# Side-chain replacements in a minibinder against a bacterial acyl-CoA thioester hydrolase

The target, a bacterial acyl-CoA thioester hydrolase: MAPYSHRVQYYETDMMGVVHHANYIHWMEEARIQWMDQLGFPYAAMEEKGIVSPVKAISCEYKTPCTFGDTVSVNISVESFNGVVMTIRYVMRKNPDDIVCEARSEHVFLTREGRFVRLKREMPDFCEAIESSMNTATGKEQES

The starting binder, 73 residues long: GVALRREGDDYVVDVTIDGNRGTLVFDAATLALKSVRMSDIRPDEAEVARTGRAYWAYRAFLRFEREARRALQ

The two are predicted to dock like this:
């Protein structure tokens, strides 16, 4: 799947010319939404079914700073998924050797009333897509 | 609450706001933010329903960063 690509905008930078750290959280979200589109399960369609997926935890390690005009790629992968909690890893680069941020986020799936959703029951094909993306990385289809 | 400590070349600030927890690490010499961890994030149910979500973590970050930098002053 193609990584998310973001061109740093002037309004994202501070008086010192450096990207405000909070904007990396926006890029994580944008990458996550693109990833769901690429899997065939758009976030908007899930939301129309009354299922929302808020961030429960997030971590960012800021490395090389970004400035206006940089193009940042965001590589996303599912690090773990148990049907209730999904942990996503992000690696953000402004060129092949310059990591600008390494991040993780934890997500749950809730009704609009805040009750946990049984995702395997409500969206079984989405769960299979998530798990398949993880198994492909481990070489599930390898011959001995 | 807010708790500030020095760890080598870093300031580490632990912040709790409305049950949400954040830890921010700053370079002690430059005050540049090196890392953030936010956990136990609990979206406001009314805000989740109205906004649909995606900016909740961003808003939490802004609150944590503001409080952490106030403690560094």
């Amino acid at each position: 799947m193609a990584p998310y690509s973001h061109r740093v905008q002037y309004y994202e930078t501070d008086m010192m010319g450096v990207v405000h750290h909070a904007n990396y959280i926006h890029w994580m979200e944008e990458a996550r939404i693109q990833w769901m589109d690429q899997l065939g399960f758009p976030y908007a369609a899930m939301e129309e079914k009354g299922i929302v997926s808020p961030v429960k935890a997030i971590s960012c390690e800021y490395k090389t700073p970004c400035t206006f005009g940089d193009t940042v790629s965001v590589n996303i992968s599912v690090e773990s998924f148990n049907g209730v909690v999904m942990t996503i890893r992000y690696v953000m680069r402004k060129n092949p050797d310059d990591i600008v941020c390494e991040a993780r986020s934890e997500h749950v799936f809730l009704t609009r009333e805040g009750r946990f959703v049984r995702l395997k029951r409500e969206m079984p094909d989405f769960c299979e897509a998530i798990e398949s993306s993880m198994n492909t990385a481990t070489g599930k289809e390898q011959e001995s | 609450g807010v708790a500030l400590r020095r760890e080598g070349d870093d300031y580490v600030v632990d912040v709790t706001i409305d049950g949400n927890r954040g830890t921010l690490v700053f370079d002690a010499a430059t005050l540049a933010l090196k890392s953030v961890r936010m956990s136990d994030i609990r979206p406001d149910e009314a805000e989740v329903a109205r906004t649909g979500r995606a900016y909740w973590a961003y808003r939490a970050f802004l609150r944590f960063e503001r409080e952490a930098r106030r403690a560094l002053q």

The site combines a strand, target K56 to Y62, with the loop before it and a helical patch that includes target H21, A22, I25, H26 and E29. The binder's fourth strand and the following loop run along the target strand, held by backbone hydrogen bonds from binder K34, V36, M38, D40 and I41. The binder's second helix lays A54, Y58 and F61 against the helical patch.

Nothing here is measured in a lab: every structure and every outcome is a computed prediction. Each round makes one replacement in the reference, meaning the best design so far. Target residues are always labelled as such, and all others belong to the binder.

1. Between the starting design and its A54→L variant, neither is predicted to be the better binder. In the second helix, A54 rests against target E29 and hydrogen-bonds to it through the backbone. Leucine keeps the packing but loses that bond, while I41 gains a backbone hydrogen bond to target K56. The larger side chain brings no net benefit, and the start remains the reference.

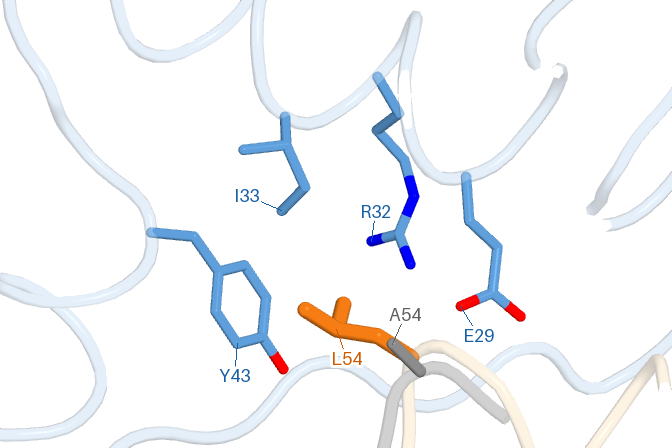
A54→L beside target E29, R32, I33 and Y43, with the old side chain gray, the new one orange and target residues blue. Here and below, any dashes link polar atoms that lie close in one sampled model; the description keeps to bonds found in a majority of the models.

2. Incorporating S35→M is not expected to alter affinity. Serine, on the fourth strand, lies against target E61, and methionine does the same. The longer, more hydrophobic side chain finds no additional partner, so serine stays.

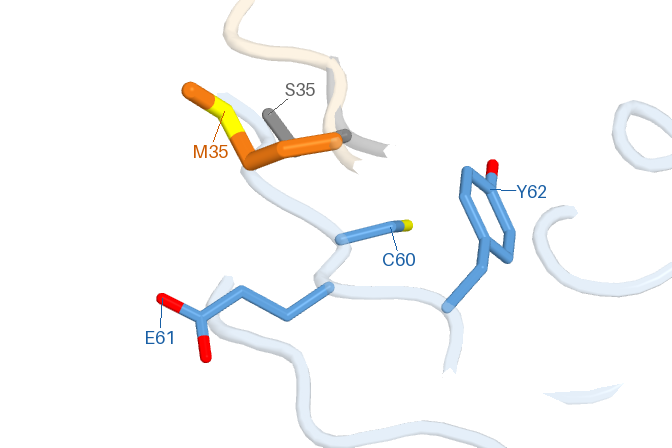
S35→M with target C60, E61 and Y62.

3. The R37→E variant is predicted to bind far less strongly than the reference. Arginine packs against target S59 from the pairing strand. With glutamate, the binder takes a different pose, in which E37 forms a salt bridge with target R118. A negative charge may be unwelcome near the acidic target E61 and E106. A new salt bridge means little if the binder must move to make it, and the replacement is dropped.

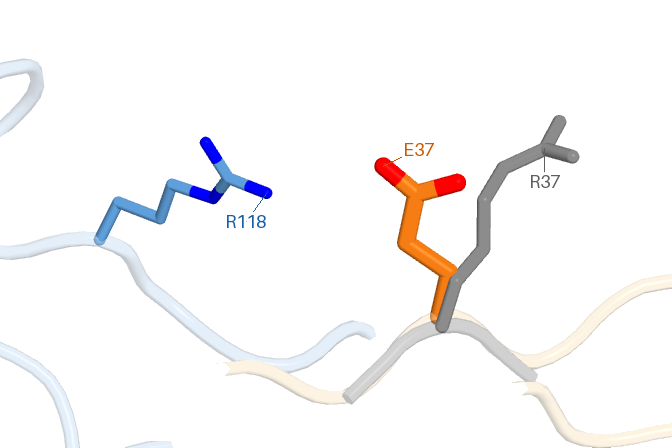
R37→E with target R118, the old binder laid onto the new pose.

4. The I41→L variant is a stronger predicted binder than the reference. In the loop after the fourth strand, isoleucine contacts target K56 and A57. Leucine preserves the backbone pairing with target K56, adds another hydrogen bond to that residue, and packs against target V55 and K56. Elsewhere, L62 meets target A22. Moving the side chain's branch one carbon outward may let the loop settle more snugly. This variant becomes the reference.

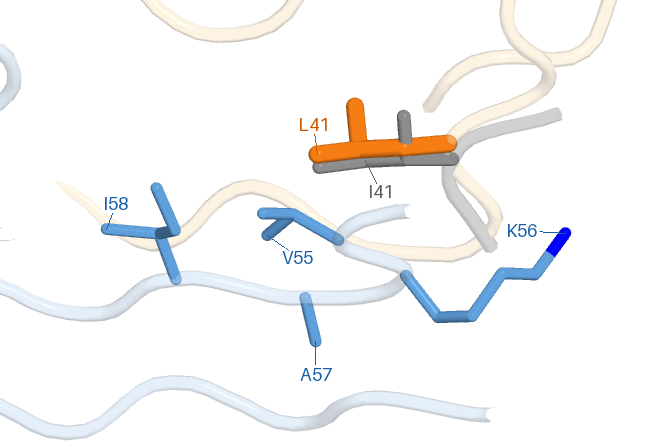
I41→L with target V55, K56, A57 and I58.

5. With Y55→E included, the binder is expected to outbind the reference. Tyrosine at this position in the second helix has no stable contact with the target, whereas glutamate hydrogen-bonds to target H26. Packing also appears between L41 and target A57, and between Y58 and target N23. A carboxylate is a good acceptor for a histidine NH, so the gain plausibly comes from giving an idle position a polar partner. E55 is carried forward with L41.

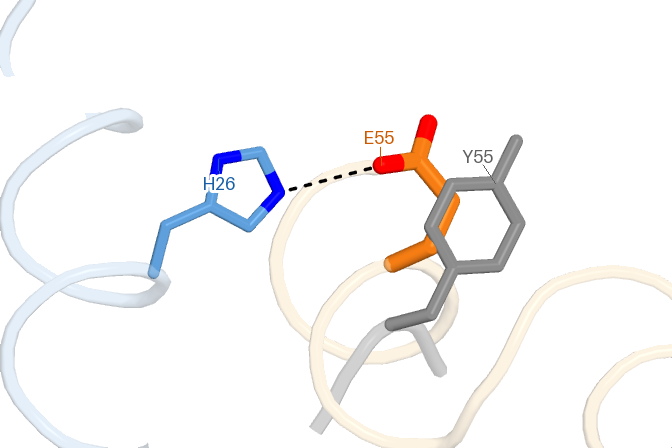
Y55→E with target H26.

6. For S35→D, predicted affinity is far lower than that of the reference. Serine's contact with target E61 gives way to a salt bridge between aspartate and target R118, with the binder docked differently. Since methionine is tolerated here, a need for serine itself is unlikely. Repulsion from target E61, or aspartate's poor fit to strands, is a more plausible cause. The reference keeps S35.

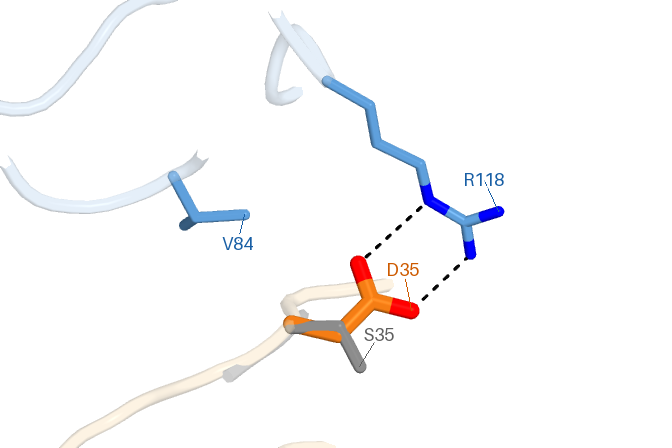
S35→D with target V84 and R118, the old binder laid onto the new pose.

7. Of the reference and the P43→W variant, neither comes out ahead in computed binding. The loop proline only grazes target P54 and V55, while tryptophan spreads over target P54, K56, V108 and L110, and A54 reaches target I25. However, L41 loses a hydrogen bond to target K56 and its contact with target A57, and L62 leaves target A22. The gains and losses appear to cancel, and proline stays.

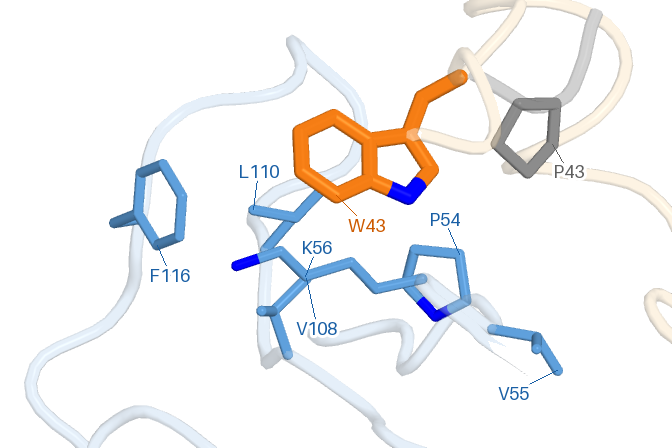
P43→W with target P54, V55, K56, V108, L110 and F116.

8. Incorporating R53→E is predicted to boost affinity. Arginine, in the second helix, hydrogen-bonds to target Y43. Glutamate instead lies against target P54 and V55 and hydrogen-bonds to the backbone of target V55. It also sits close to the like charge of target E29, but pairing a carboxylate with a backbone NH seems to outweigh that cost. E53 joins L41 and E55 in the reference.

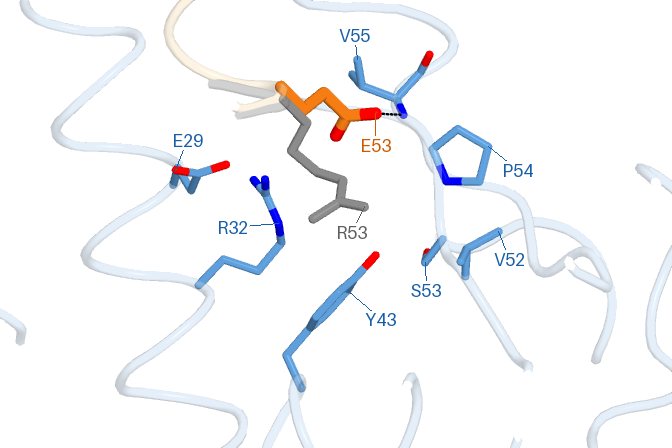
R53→E with target E29, R32, Y43 and V52 to V55.

9. The M38→R variant is modelled as binding far less strongly than the reference. Methionine both packs against target I58 and pairs with its backbone. Arginine does neither, and only brushes target C60, E61 and Y62 from an altered pose. A charged group probably cannot be accommodated against this hydrophobic part of the target strand without disturbing the pairing. M38 is retained.

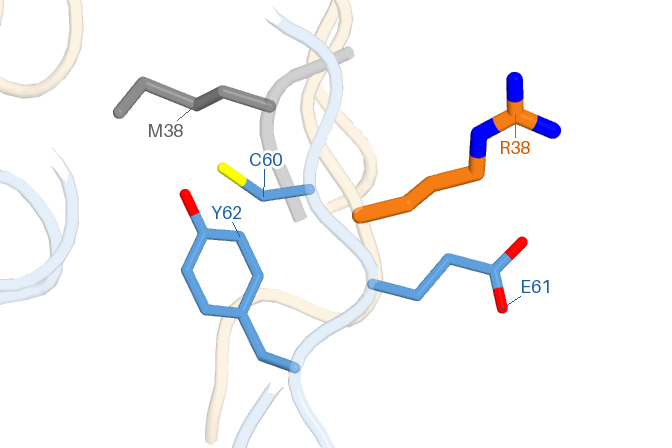
M38→R with target C60, E61 and Y62, the old binder laid onto the new pose.

10. The K34→F variant is a weaker predicted binder than the reference. Both residues make the same backbone hydrogen bond with target Y62, so the visible differences lie next door. Packing is lost between L33 and target Y62, S35 and target E61, and V36 and target C60. New hydrogen bonds, from the L33 backbone to target H21 and from S35 to target E61, apparently fail to compensate. The ring may loosen this end of the strand, and lysine stays.

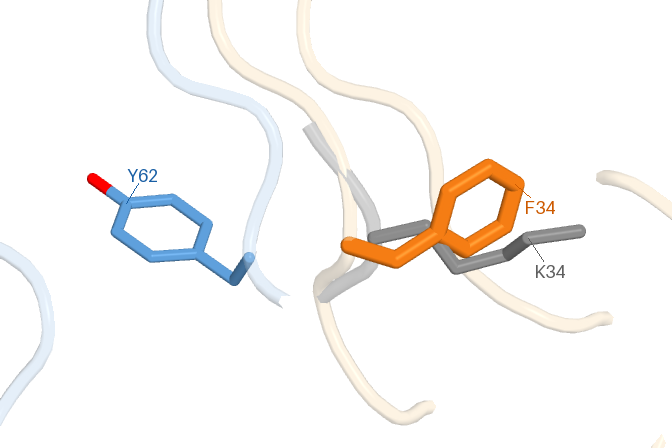
K34→F with target Y62.

11. With L62→A, the binder is expected to track the reference closely. Leucine reaches target A22 from the second helix, while alanine makes no lasting contact. Meanwhile L41 picks up target I58. Either the lost contact contributes little or the new one offsets it, and the reference is unchanged.

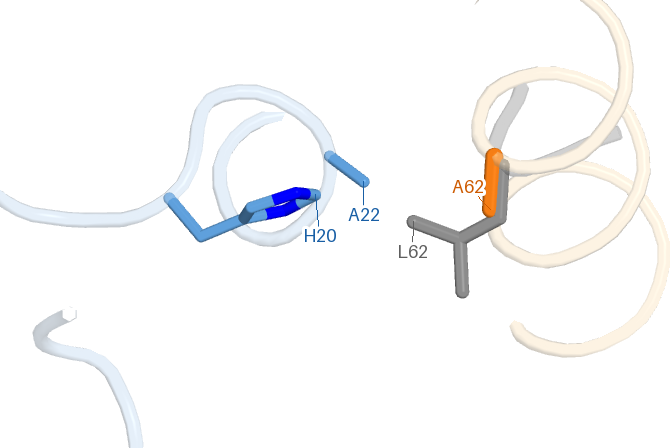
L62→A with target H20 and A22.

12. For E53→L, computed affinity is lower than that of the reference. Leucine keeps the packing against target P54 and V55 and removes the like charge near target E29, but its side chain cannot hydrogen-bond to the backbone of target V55. Arginine also lacks that bond, which suggests it is the source of glutamate's advantage over both. E53 is kept.

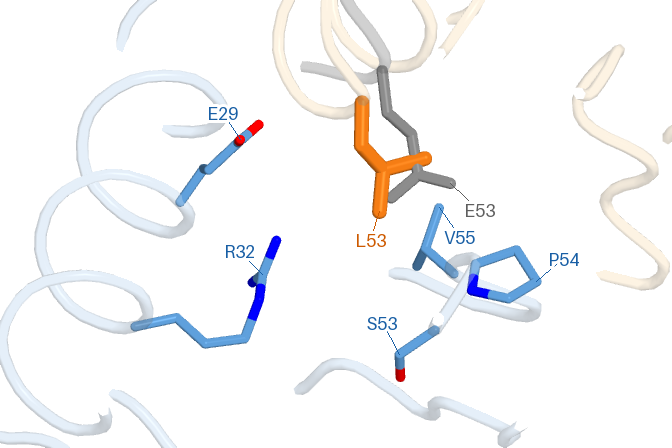
E53→L with target E29, R32, S53, P54 and V55.

13. Between the reference and the Y58→F variant, the prediction favors neither. Both rings sit against target A22, N23 and H26, so removing the hydroxyl costs no contact. The aromatic ring seems to do the work at this helix position, and tyrosine remains.

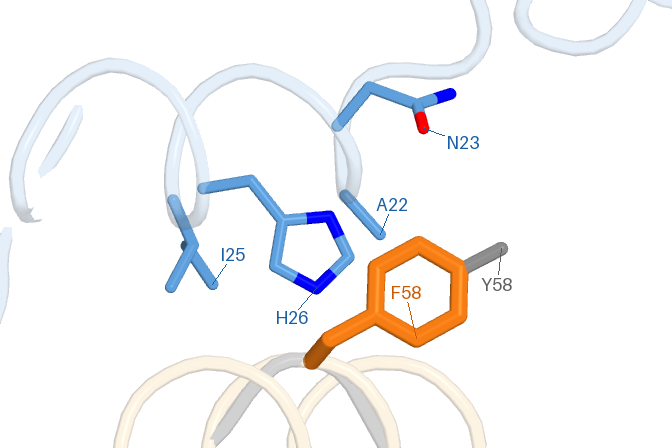
Y58→F with target A22, N23, I25 and H26.

14. Incorporating L33→D leaves predicted affinity about the same. In the loop before the fourth strand, leucine touches target H21 and Y62. Aspartate keeps both contacts and adds a hydrogen bond to target H21, which may make up for its smaller hydrophobic surface. An acid is tolerated here, but it is not carried forward.

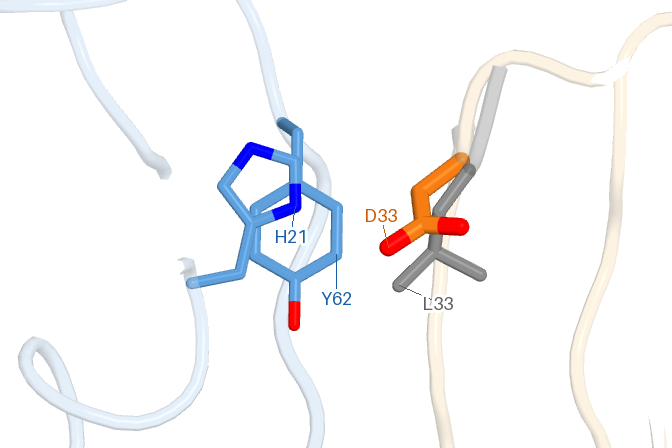
L33→D with target H21 and Y62.

15. The R37→L variant is predicted to bind about as strongly as the reference. In this reference, arginine lies against target S59 and also forms a salt bridge with target E106. Leucine retains only the packing, so the bridge appears dispensable. The large loss in round 3 therefore probably reflects the arrival of a negative charge more than the removal of a positive one. R37 stays.

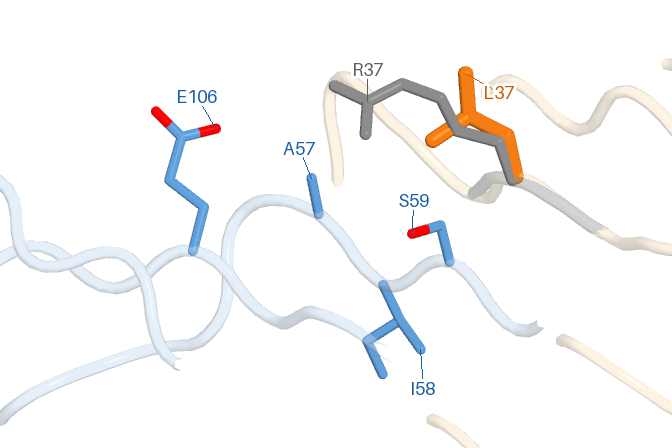
R37→L with target A57, I58, S59 and E106.

16. The P43→W variant, now built on the reference containing E53, is a weaker predicted binder. Proline skims target V55, and tryptophan this time packs only against target P54. L41 loses its contact with target V55, and A54 its backbone hydrogen bond to target E29. Only position 53 differs from round 7, so W43 and E53 may compete for the same target loop. A replacement's effect can depend on its background, and this one is dropped.

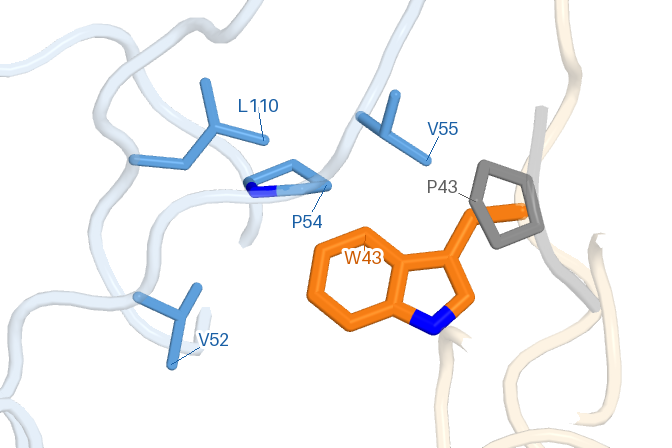
P43→W with target V52, P54, V55 and L110.

17. With E55→T, the binder is expected to stay level with the reference. Threonine's hydroxyl hydrogen-bonds to target H26, as glutamate's carboxylate does. Together with round 5, where tyrosine makes no such bond, this suggests that a well-placed polar group matters more than charge. The reference keeps E55.

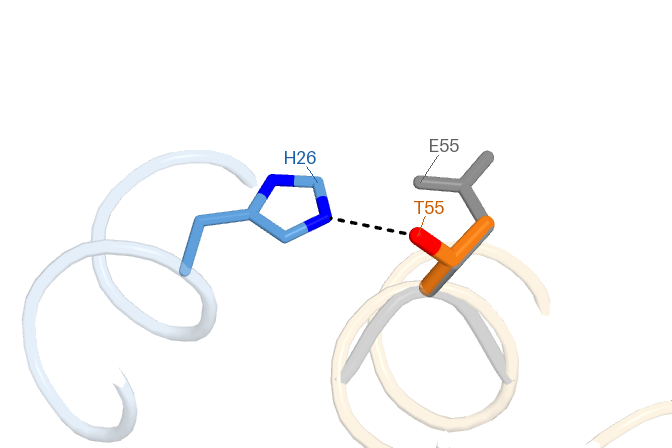
E55→T with target H26.

The best design overall carries I41→L + R53→E + Y55→E. It is predicted to bind far better than the start, and its interface is modelled with confidence.

Its sequence: GVALRREGDDYVVDVTIDGNRGTLVFDAATLALKSVRMSDLRPDEAEVARTGEAEWAYRAFLRFEREARRALQ

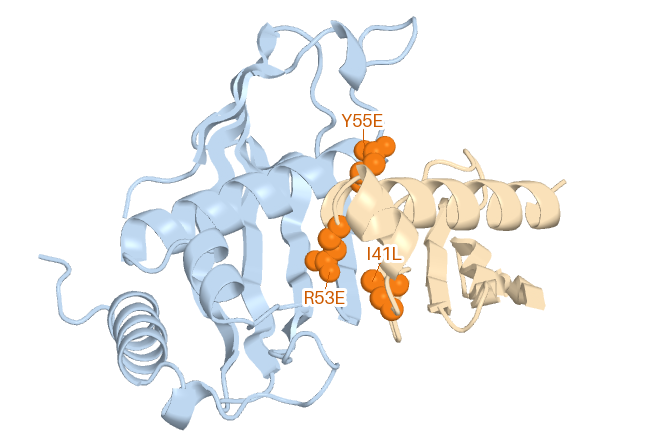
The whole final complex, with the target pale blue, the binder pale orange and the side chains that differ from the start as orange spheres.

Against this target, the predictions favor a binder that keeps its backbone paired with target K56 to Y62 through positions 34, 36, 38, 40 and 41. Along that stretch they favor hydrophobic side chains at 38 and 41, with methionine against target I58 and leucine against target V55 to A57. On the helix, they favor glutamate at 53 to reach the backbone of target V55, and a hydrogen-bonding residue at 55, glutamate or threonine, for target H26. Tyrosine and phenylalanine serve equally at 58. V36 and F61 add packing and E65 hydrogen-bonds to target H20, although no round tests them. Positions 33, 54 and 62 each tolerate the one alternative tried.

The predictions most strongly disfavor an acid at 35 or 37 and arginine at 38, each of which changes the pose. They also disfavor phenylalanine at 34, leucine in place of E53, and tryptophan at 43 once E53 is present.